Scientist: How does an antibody hold a surface where charged side chains, which favor water, lie among greasy ones? That is the problem on this helix-and-strand site of the bacterial small ribosomal subunit protein bS6.

The target sequence is: MKKYEIMYILNANIDEETRKQVMERLHGFILANGDKIVEVNEKDWGLRDLAYEINFQSKGYYVVLTVEAENDLGVKEFERQCRIDTQNVLREMTVAL

The starting antibody Fv is: VH: QVQLVQSGGGVVQPGRSLKLSCLASGYGAFGQAINWVKQRPGRGLEWIGRIALNNGITHYNQDFKDRFTISRDKSKNTLYLQMNSLRPEDTAVYYCARTYISGLADWGQGTLVTVSS VL: DIQMTQSPSTLSASVGDRVTITCKASENIRSFLSWYQQKPGKAPKLLIYGASNLQTGVPSRFSGSGSGTDFTLTISSLQPDDFATYYCGQSDKDPWTFGQGTKVEVK

A model of the two together, with the target as the first chain:
């Protein structure tokens, strides 16, 4: 069993309901691999100033996931989907723990 | 949107078999697990098992494993609950439901099974 | 199997009340705890996943807290639509198990 910490940053301009739908879709790629999302942390994060400007924006909505998986296939698919969804996803970073 | 539409069910005699269906449709339905849940009249919820949609692997509550089988027809996007050797205590509403993280996010409308002499 | 115990079994309340329902797991389930609402003749509806994450489409008056073995569902100001039966469920270990339910009814 491997553990990962994933931080991803969503466009601050999307409304709350749309943000939840985007999150549900993206998390689905991890879950589809049979992986476990142990924690979804928005409450310690959320809307924050970016360390530097991304796509002409100075704020983002931060989410941190803790993931348990047998392999990295779900995490890699999540990363790929984040790269494709440039409208909603500003940045993604995965650290193996 | 994910939708789960259930069918099957009815009144059957003890010792008979019945096969329940759960038609899955909508965005994202195929990348997650589908569960079967039993609820006897006026009682709480009891997890029967699940099938992972990515690889077809099943997991069962031991209380049901010997008589109930969960399966999938990929070509029809349909999940099944095969119930054998039915007993009066199997009288219940049966739900199919999609896993999301720690919970069951989308539920079928439920199918009533009545096992009566 | 992990036993889930809800308290209270029945709760009488008025519109506007703050309602608190507790759920205790017989073992540490981390945050693999969900809350459901069910009305007669309807399927359960997911309210909270991950102990504290609000499901899409659920009003913000619902909130969840806790980790490990002790969990709480709170309705900050009860509305007429909130009279229902509530269940907690754990998914840390198979078999998944549910609390016995808490019926919230009109005072």
């Amino acid at each position: 069993m491997k553990k990962y910490e994933i931080m991803y940053i969503l466009n601050a301009n999307i409304d709350e309901e749309t943000r939840k739908q985007v999150m549900e879709r993206l998390h689905g790629f991890i879950l589809a691999n049979g992986d476990k999302i142990v924690e979804v942390n928005e409450k310690d994060w959320g809307l924050r100033d970016l360390a530097y400007e991304i796509n002409f924006q100075s704020k983002g909505y931060y989410v941190v996931l803790t993931v348990e998986a047998e392999n990295d296939l779900g995490v890699k698919e999540f990363e790929r989907q984040c790269r494709i969804d440039t409208q909603n996803v500003l940045r993604e970073m995965t650290v193996a723990l | 949107q994910v939708q789960l539409v259930q069918s099957g069910g009815g009144v059957v005699q003890p010792g008979r078999s019945l096969k329940l269906s759960c038609l899955a449709s909508g965005y994202g339905a195929f990348g997650q697990a589908i569960n079967w849940v039993k609820q006897r009249p006026g009682r709480g919820l009891e997890w029967i098992g699940r099938i992972a949609l990515n690889n077809g692997i099943t997991h069962y509550n031991q209380d049901f494993k010997d008589r109930f089988t969960i399966s999938r027809d990929k070509s029809k996007n349909t999940l099944y609950l095969q119930m054998n050797s039915l007993r009066p205590e199997d009288t219940a509403v049966y739900y199919c439901a999609r896993t999301y993280i720690s919970g069951l996010a989308d539920w079928g409308q439920g199918t009533l099974v009545t096992v009566s002499s | 199997d992990i036993q889930m115990t809800q308290s209270p079994s029945t709760l009488s309340a008025s519109v506007g009340d703050r309602v608190t329902i507790t759920c205790k797991a017989s073992e540490n389930i981390r945050s693999f705890l969900s809350w459901y609402q069910q009305k007669p003749g309807k399927a359960p509806k997911l309210l909270i996943y991950g102990a504290s994450n609000l499901q899409t489409g659920v009003p913000s008056r619902f909130s969840g807290s806790g980790s490990g073995t002790d969990f709480t569902l709170t309705i900050s100001s009860l509305q007429p639509d909130d009279f229902a039966t509530y269940y907690c469920g754990q998914s840390d270990k198979d078999p998944w198990t549910f609390g016995q339910g808490t019926k919230v009814e009109v005072k």

Colleague: Every structure and binding outcome here comes from computation, and none is measured. Numbering is sequential along each chain, with H: and L: marking the binder's heavy and light chains and no prefix for the target. At the start, H:R98 pairs with E24 and H:Y100 rests against E24 and L31, on a target helix. Along a strand, H:I101 meets I37 and L:F32 covers K36 and V38.

Scientist: Does H:Y27I/L:S52P/L:L54Y make a stronger binder, a weaker one, or no difference?

Colleague: A far weaker one, by prediction. Beforehand, H:Y27 in CDR-H1 has no lasting contact, while in CDR-L2, L:S52 hydrogen-bonds to K43 and L:L54 grazes K20. The variant cannot be placed reliably. Proline removes the serine hydroxyl and restricts the backbone, but no single change can be blamed.

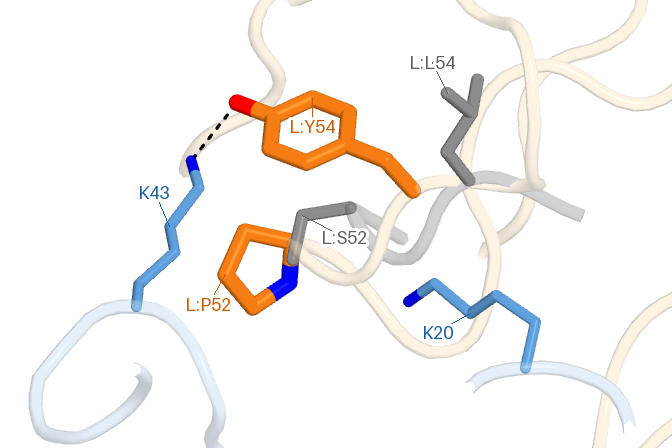
L:S52P/L:L54Y is shown with target K20 and K43, with old side chains gray, new ones orange and target residues blue. The close-ups each come from a single predicted structure, whose polar contacts are dashed; only those that persist from model to model count as bonds in the text.

Scientist: Is L:F32Y a gain-of-affinity change?

Colleague: No, predicted affinity falls steeply. The CDR-L1 phenylalanine lies against K36 and V38, and with tyrosine the binding position becomes uncertain. The only addition is a hydroxyl, so perhaps it lacks room or a partner there.

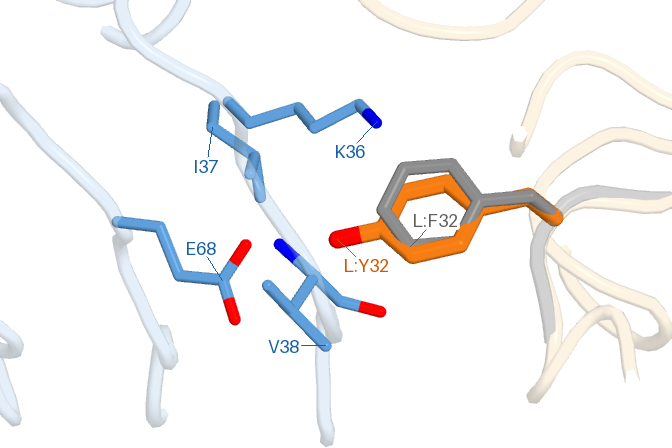
L:F32Y is laid onto the earlier pose beside target K36, I37, V38 and E68.

Scientist: How would you rate L:F32N?

Colleague: Most likely neutral for predicted binding. Asparagine trades the ring's packing for a hydrogen bond to K36. Elsewhere, L:N53 settles against V40, L:T56 bonds to E24, and L:S52 releases K43. These exchanges may cancel, so a ring seems dispensable here. The template, our best design so far, remains the starting one.

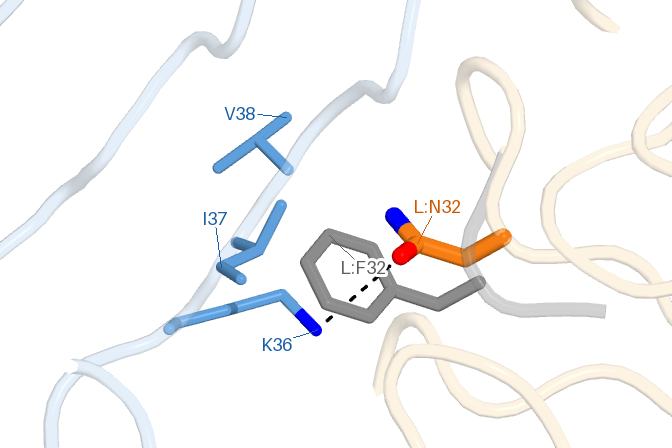
L:F32N is shown with target K36, I37 and V38.

Scientist: Would H:F30D/H:N54F be a step backward?

Colleague: No, it is a predicted step forward, and becomes the template. In CDR-H1, H:F30 has no stable partner, whereas aspartate forms a salt bridge with R25. In CDR-H2, H:N54 gives up a hydrogen bond to the A32 backbone, and phenylalanine lies against F29, A32 and E77.

The binder also shifts. H:Y27 reaches Q21 and V22, and H:G31 makes a backbone hydrogen bond with F29, while the bonds from H:Y100 to target H27 and from L:S52 to K43 disappear. Charge pairing and burial of greasy surface could both help, but this trial cannot separate them.

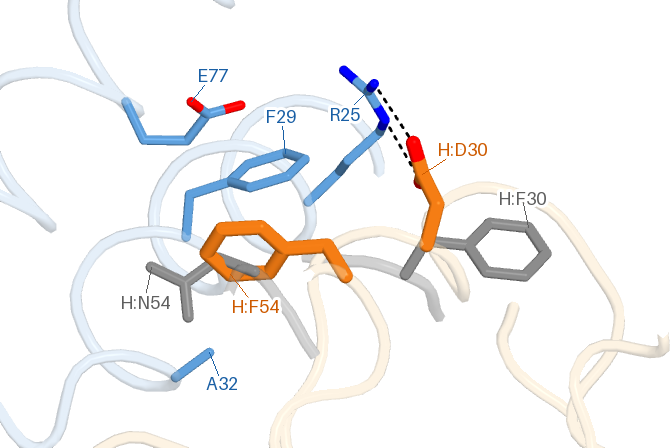
H:F30D/H:N54F is shown with target R25, F29, A32 and E77, the old binder laid onto the new pose.

Scientist: Could H:Y27L/L:F32L/L:S91M cost the binder some grip?

Colleague: Yes, the modelled grip loosens greatly. H:Y27 spans Q21, V22 and R25, but leucine holds none of them. L:L32 meets L31 instead of K36 and V38. In CDR-L3, the backbone bond from L:S91 to K36 gives way to a methionine that only brushes L31. The binder moves, and new H:Q32 contacts apparently fail to offset these losses and the broken H:D30 salt bridge. The template stays.

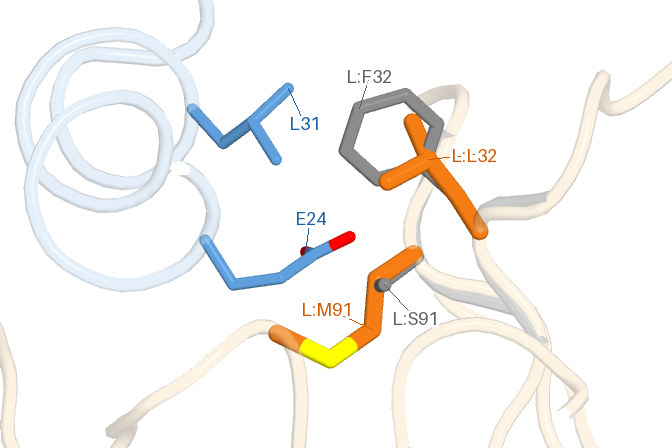
L:F32L/L:S91M is shown with target E24 and L31, the old binder laid onto the new pose.

Scientist: Where does H:G31V fall: stronger, weaker or unchanged?

Colleague: Stronger, in the prediction, so it joins the template. Glycine offers its backbone bond to F29, while valine puts a side chain against G28 and F29. Since G28 has no side chain, it plausibly leaves room on the helix for a compact hydrophobic group. H:N55 gains a hydrogen bond to the A32 backbone, and H:Y100 regains target H27. The improvement comes despite losing the H:D30 salt bridge and some packing around A32.

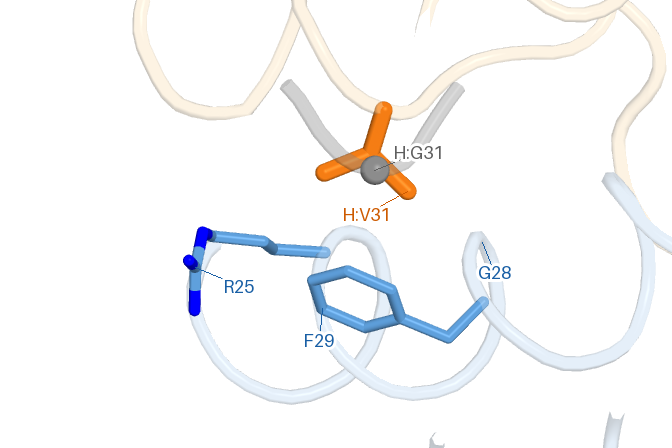
H:G31V is shown with target R25, G28 and F29.

Scientist: Does H:Y27R raise affinity?

Colleague: No, computed affinity drops sharply. Of the tyrosine's partners Q21, V22 and R25, arginine keeps only Q21, and H:V31 slips off G28. A flexible positive side chain is probably a poor substitute for a broad ring beside the positive R25.

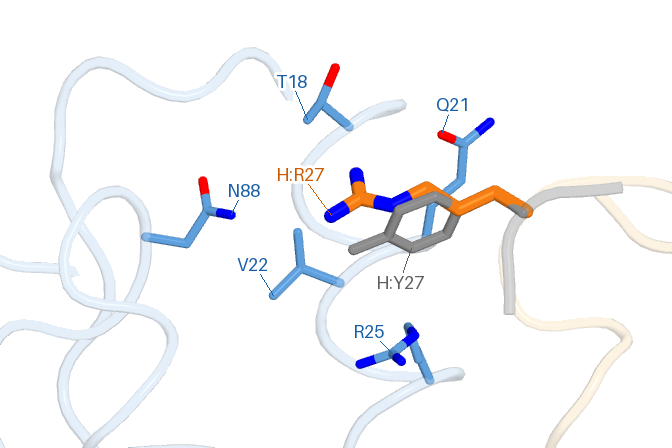
H:Y27R is shown with target residues including Q21, V22 and R25.

Scientist: What is your rating of H:L53R?

Colleague: Most likely very harmful to predicted binding. Neither side chain at this CDR-H2 position holds the target, so direct contacts don't explain it. The H:N55 bond to the A32 backbone is lost, which may mean the loop is disturbed.

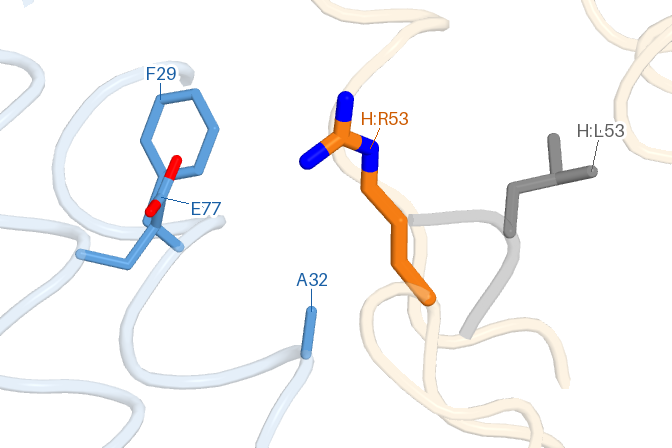
H:L53R is shown with target F29, A32 and E77, the old binder laid onto the new pose.

Scientist: Is H:V31G/H:F54Y a step backward?

Colleague: Yes, predicted binding worsens. Glycine exchanges the valine's packing against G28 and F29 for the earlier backbone bond. Tyrosine keeps the ring's contacts with F29 and E77, adds A32, and hydrogen-bonds to the F29 backbone. The H:D30 salt bridge returns, but H:N55 lets go of A32. Since valine helped on its own, its removal is a likely cause, and the tyrosine's effect remains unclear.

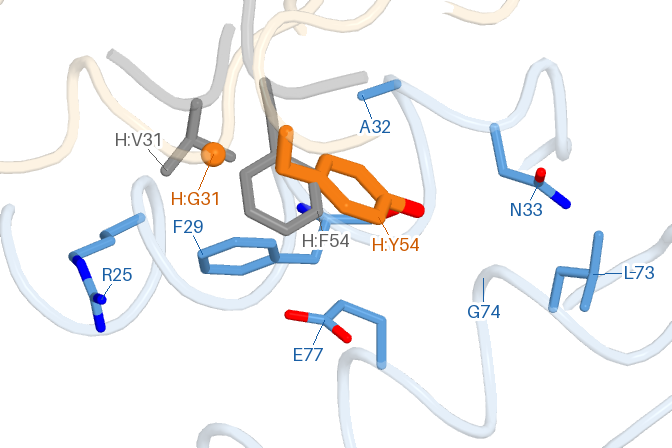
H:V31G/H:F54Y is shown with target residues including R25, F29, A32 and E77.

Scientist: Could H:Y27H loosen the grip?

Colleague: Yes, the predicted grip loosens, though less than with arginine. Histidine retains Q21 and R25 but misses V22. A ring seems to preserve part of the tyrosine's role, with this smaller, more polar one covering the helix less well.

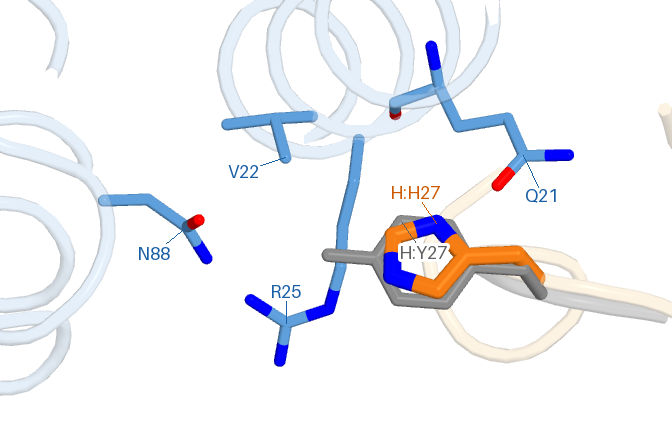
H:Y27H is shown with target Q21, V22, R25 and N88.

Scientist: Which bin takes L:R30E/L:F32Y: stronger, weaker or no change?

Colleague: Weaker, by a large computed margin. In CDR-L1, L:R30 forms a salt bridge with E68, and glutamate puts a like charge there instead. L:Y32 keeps K36 but loses V38. Although L:D92 pairs with K36, the L:S91 backbone bond goes. Repulsion is plausible, but this tyrosine already fared badly alone, so the charge reversal's share is unknown.

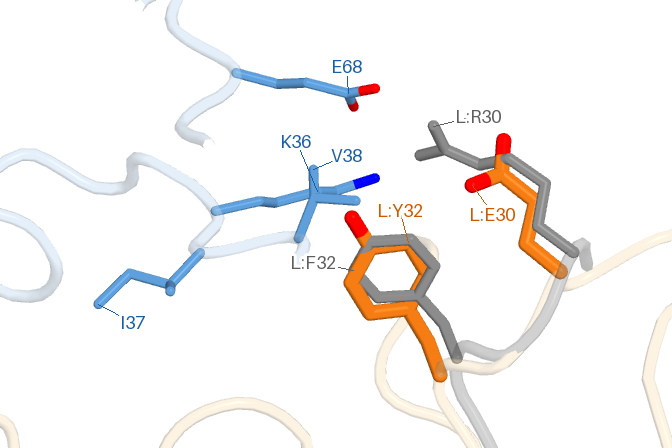
L:R30E/L:F32Y is shown with target K36, I37, V38 and E68.

Scientist: Is H:Q32F/H:A33V/H:G103Y a gain in affinity?

Colleague: Yes, predicted affinity improves, and all three enter the template. In CDR-H1, H:A33 only skims L31, while valine sits against it, a natural hydrophobic pairing. H:F32 loses the glutamine's faint contacts with E24, R25 and G28, and CDR-H3 position 103 holds no target residue before or after. Both H:D30 and H:V31 now engage R25, though H:Y27 leaves V22. The new rings might shape the loops, but the credit belongs to the set.

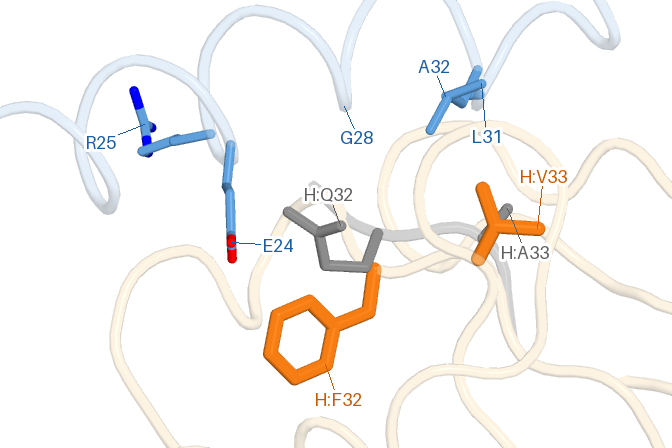
H:Q32F/H:A33V is shown with target E24, R25, G28, L31 and A32.

Scientist: How do you rate H:R98K?

Colleague: Neutral, most likely, as modelled. Lysine keeps the arginine's salt bridge from CDR-H3 to E24, suggesting that either positive group serves. The template keeps arginine.

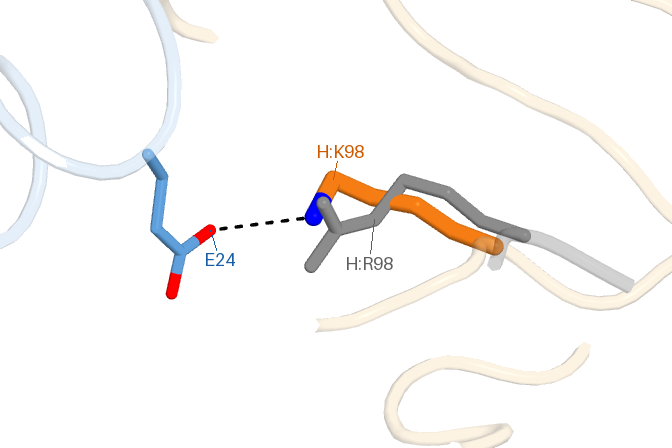
H:R98K is shown with target E24.

Scientist: Would H:N55P/L:R30N/L:S91G set the binder back?

Colleague: Yes, predicted binding is far worse. Proline still touches A32 but cannot donate the asparagine's hydrogen bond to its backbone. L:N30 loses the salt bridge to E68, and L:G91 the backbone bond to K36. Extra packing appears at L31, A32 and N33, apparently too little to replace those polar links, whose separate costs are unknown.

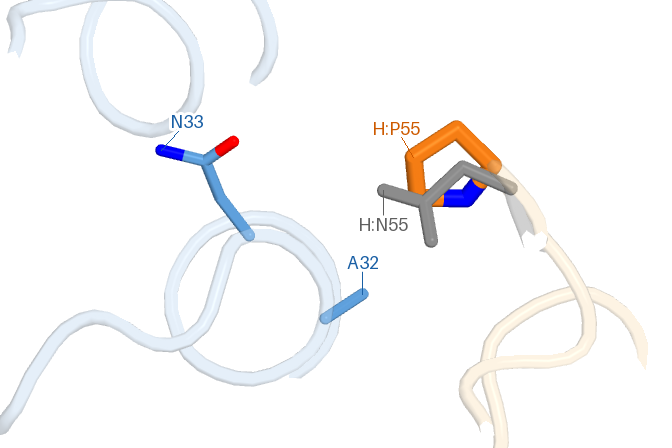
H:N55P is shown with target A32 and N33.

Scientist: Might L:T56Y cost some grip?

Colleague: No, the modelled grip stays about as before. This CDR-L2 threonine now only grazes K20, and tyrosine finds no steady partner. There seems little to lose at this edge, and the template is unchanged.

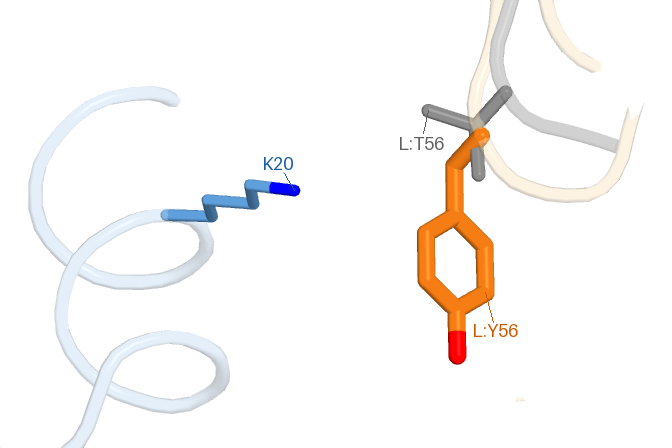
L:T56Y is shown with target K20.

Scientist: Is H:Y27N/H:V31L/H:Y100H stronger, weaker or the same?

Colleague: Far weaker, according to the prediction. H:N27 keeps Q21 but drops R25. H:L31 meets R25, G28 and F29 as valine does, and H:H100 meets E24 as tyrosine does. However, H:R98 loses its salt bridge and H:F54 leaves E77. Losing H:Y27 fits the earlier pattern, though the other changes may contribute.

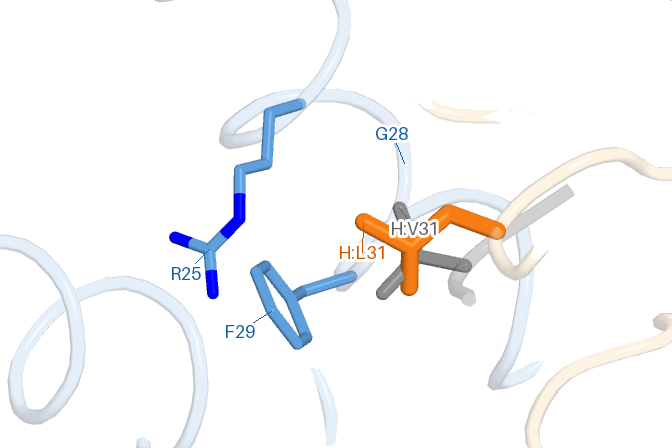
H:V31L is shown with target R25, G28 and F29.

Scientist: Does H:I57L gain affinity?

Colleague: No, predicted affinity is about the same. The CDR-H2 isoleucine lightly touches A32 and N33, while leucine rests more fully against N33. Hydrophobic contact with a polar residue may offer little, and the change is not kept.

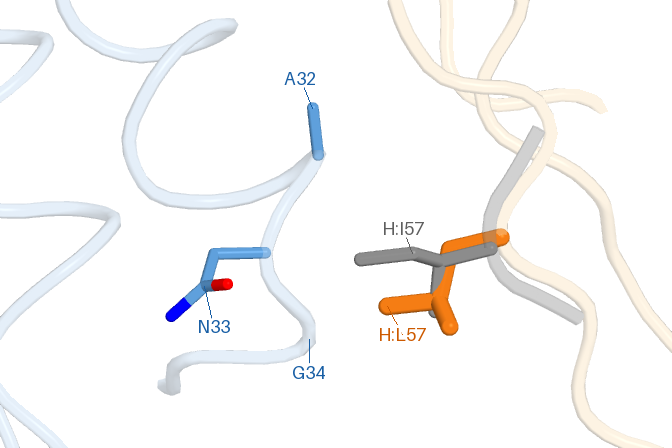
H:I57L is shown with target A32, N33 and G34.

Scientist: Which design comes out best overall?

Colleague: The one carrying H:F30D/H:G31V/H:Q32F/H:A33V/H:N54F/H:G103Y, with the original light chain. It is predicted to bind far better than the start, with a confidently modelled interface.

Its sequences are: VH: QVQLVQSGGGVVQPGRSLKLSCLASGYGADVFVINWVKQRPGRGLEWIGRIALFNGITHYNQDFKDRFTISRDKSKNTLYLQMNSLRPEDTAVYYCARTYISYLADWGQGTLVTVSS VL: DIQMTQSPSTLSASVGDRVTITCKASENIRSFLSWYQQKPGKAPKLLIYGASNLQTGVPSRFSGSGSGTDFTLTISSLQPDDFATYYCGQSDKDPWTFGQGTKVEVK

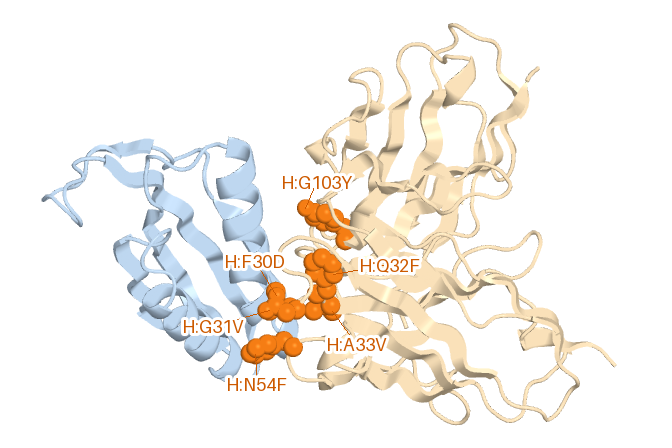
The final complex shows the target pale blue, the binder pale orange, and side chains differing from the start as orange spheres.

Scientist: So what does this target want from a binder?

Colleague: The predictions favor shaped packing along the helix. The clearest cases are tyrosine at H:27, over Q21 and R25, and valine at H:31, against G28 and F29. Phenylalanine at H:54, by F29, and valine at H:33, by L31, are favored within their sets. H:Y100 rests against E24 and H:I101 against I37.

Around that packing, the best design has a positive side chain at H:98 for E24, aspartate at H:30 for R25, and arginine at L:30 for E68. H:N55 bonds to the A32 backbone, and the L:S91 backbone to K36. At L:32, phenylalanine or asparagine serves.

The predictions argue against replacing H:Y27, putting tyrosine at L:32 or arginine at H:53, and stripping several polar links together. The swaps tried at L:56 and H:57 offer no predicted gain.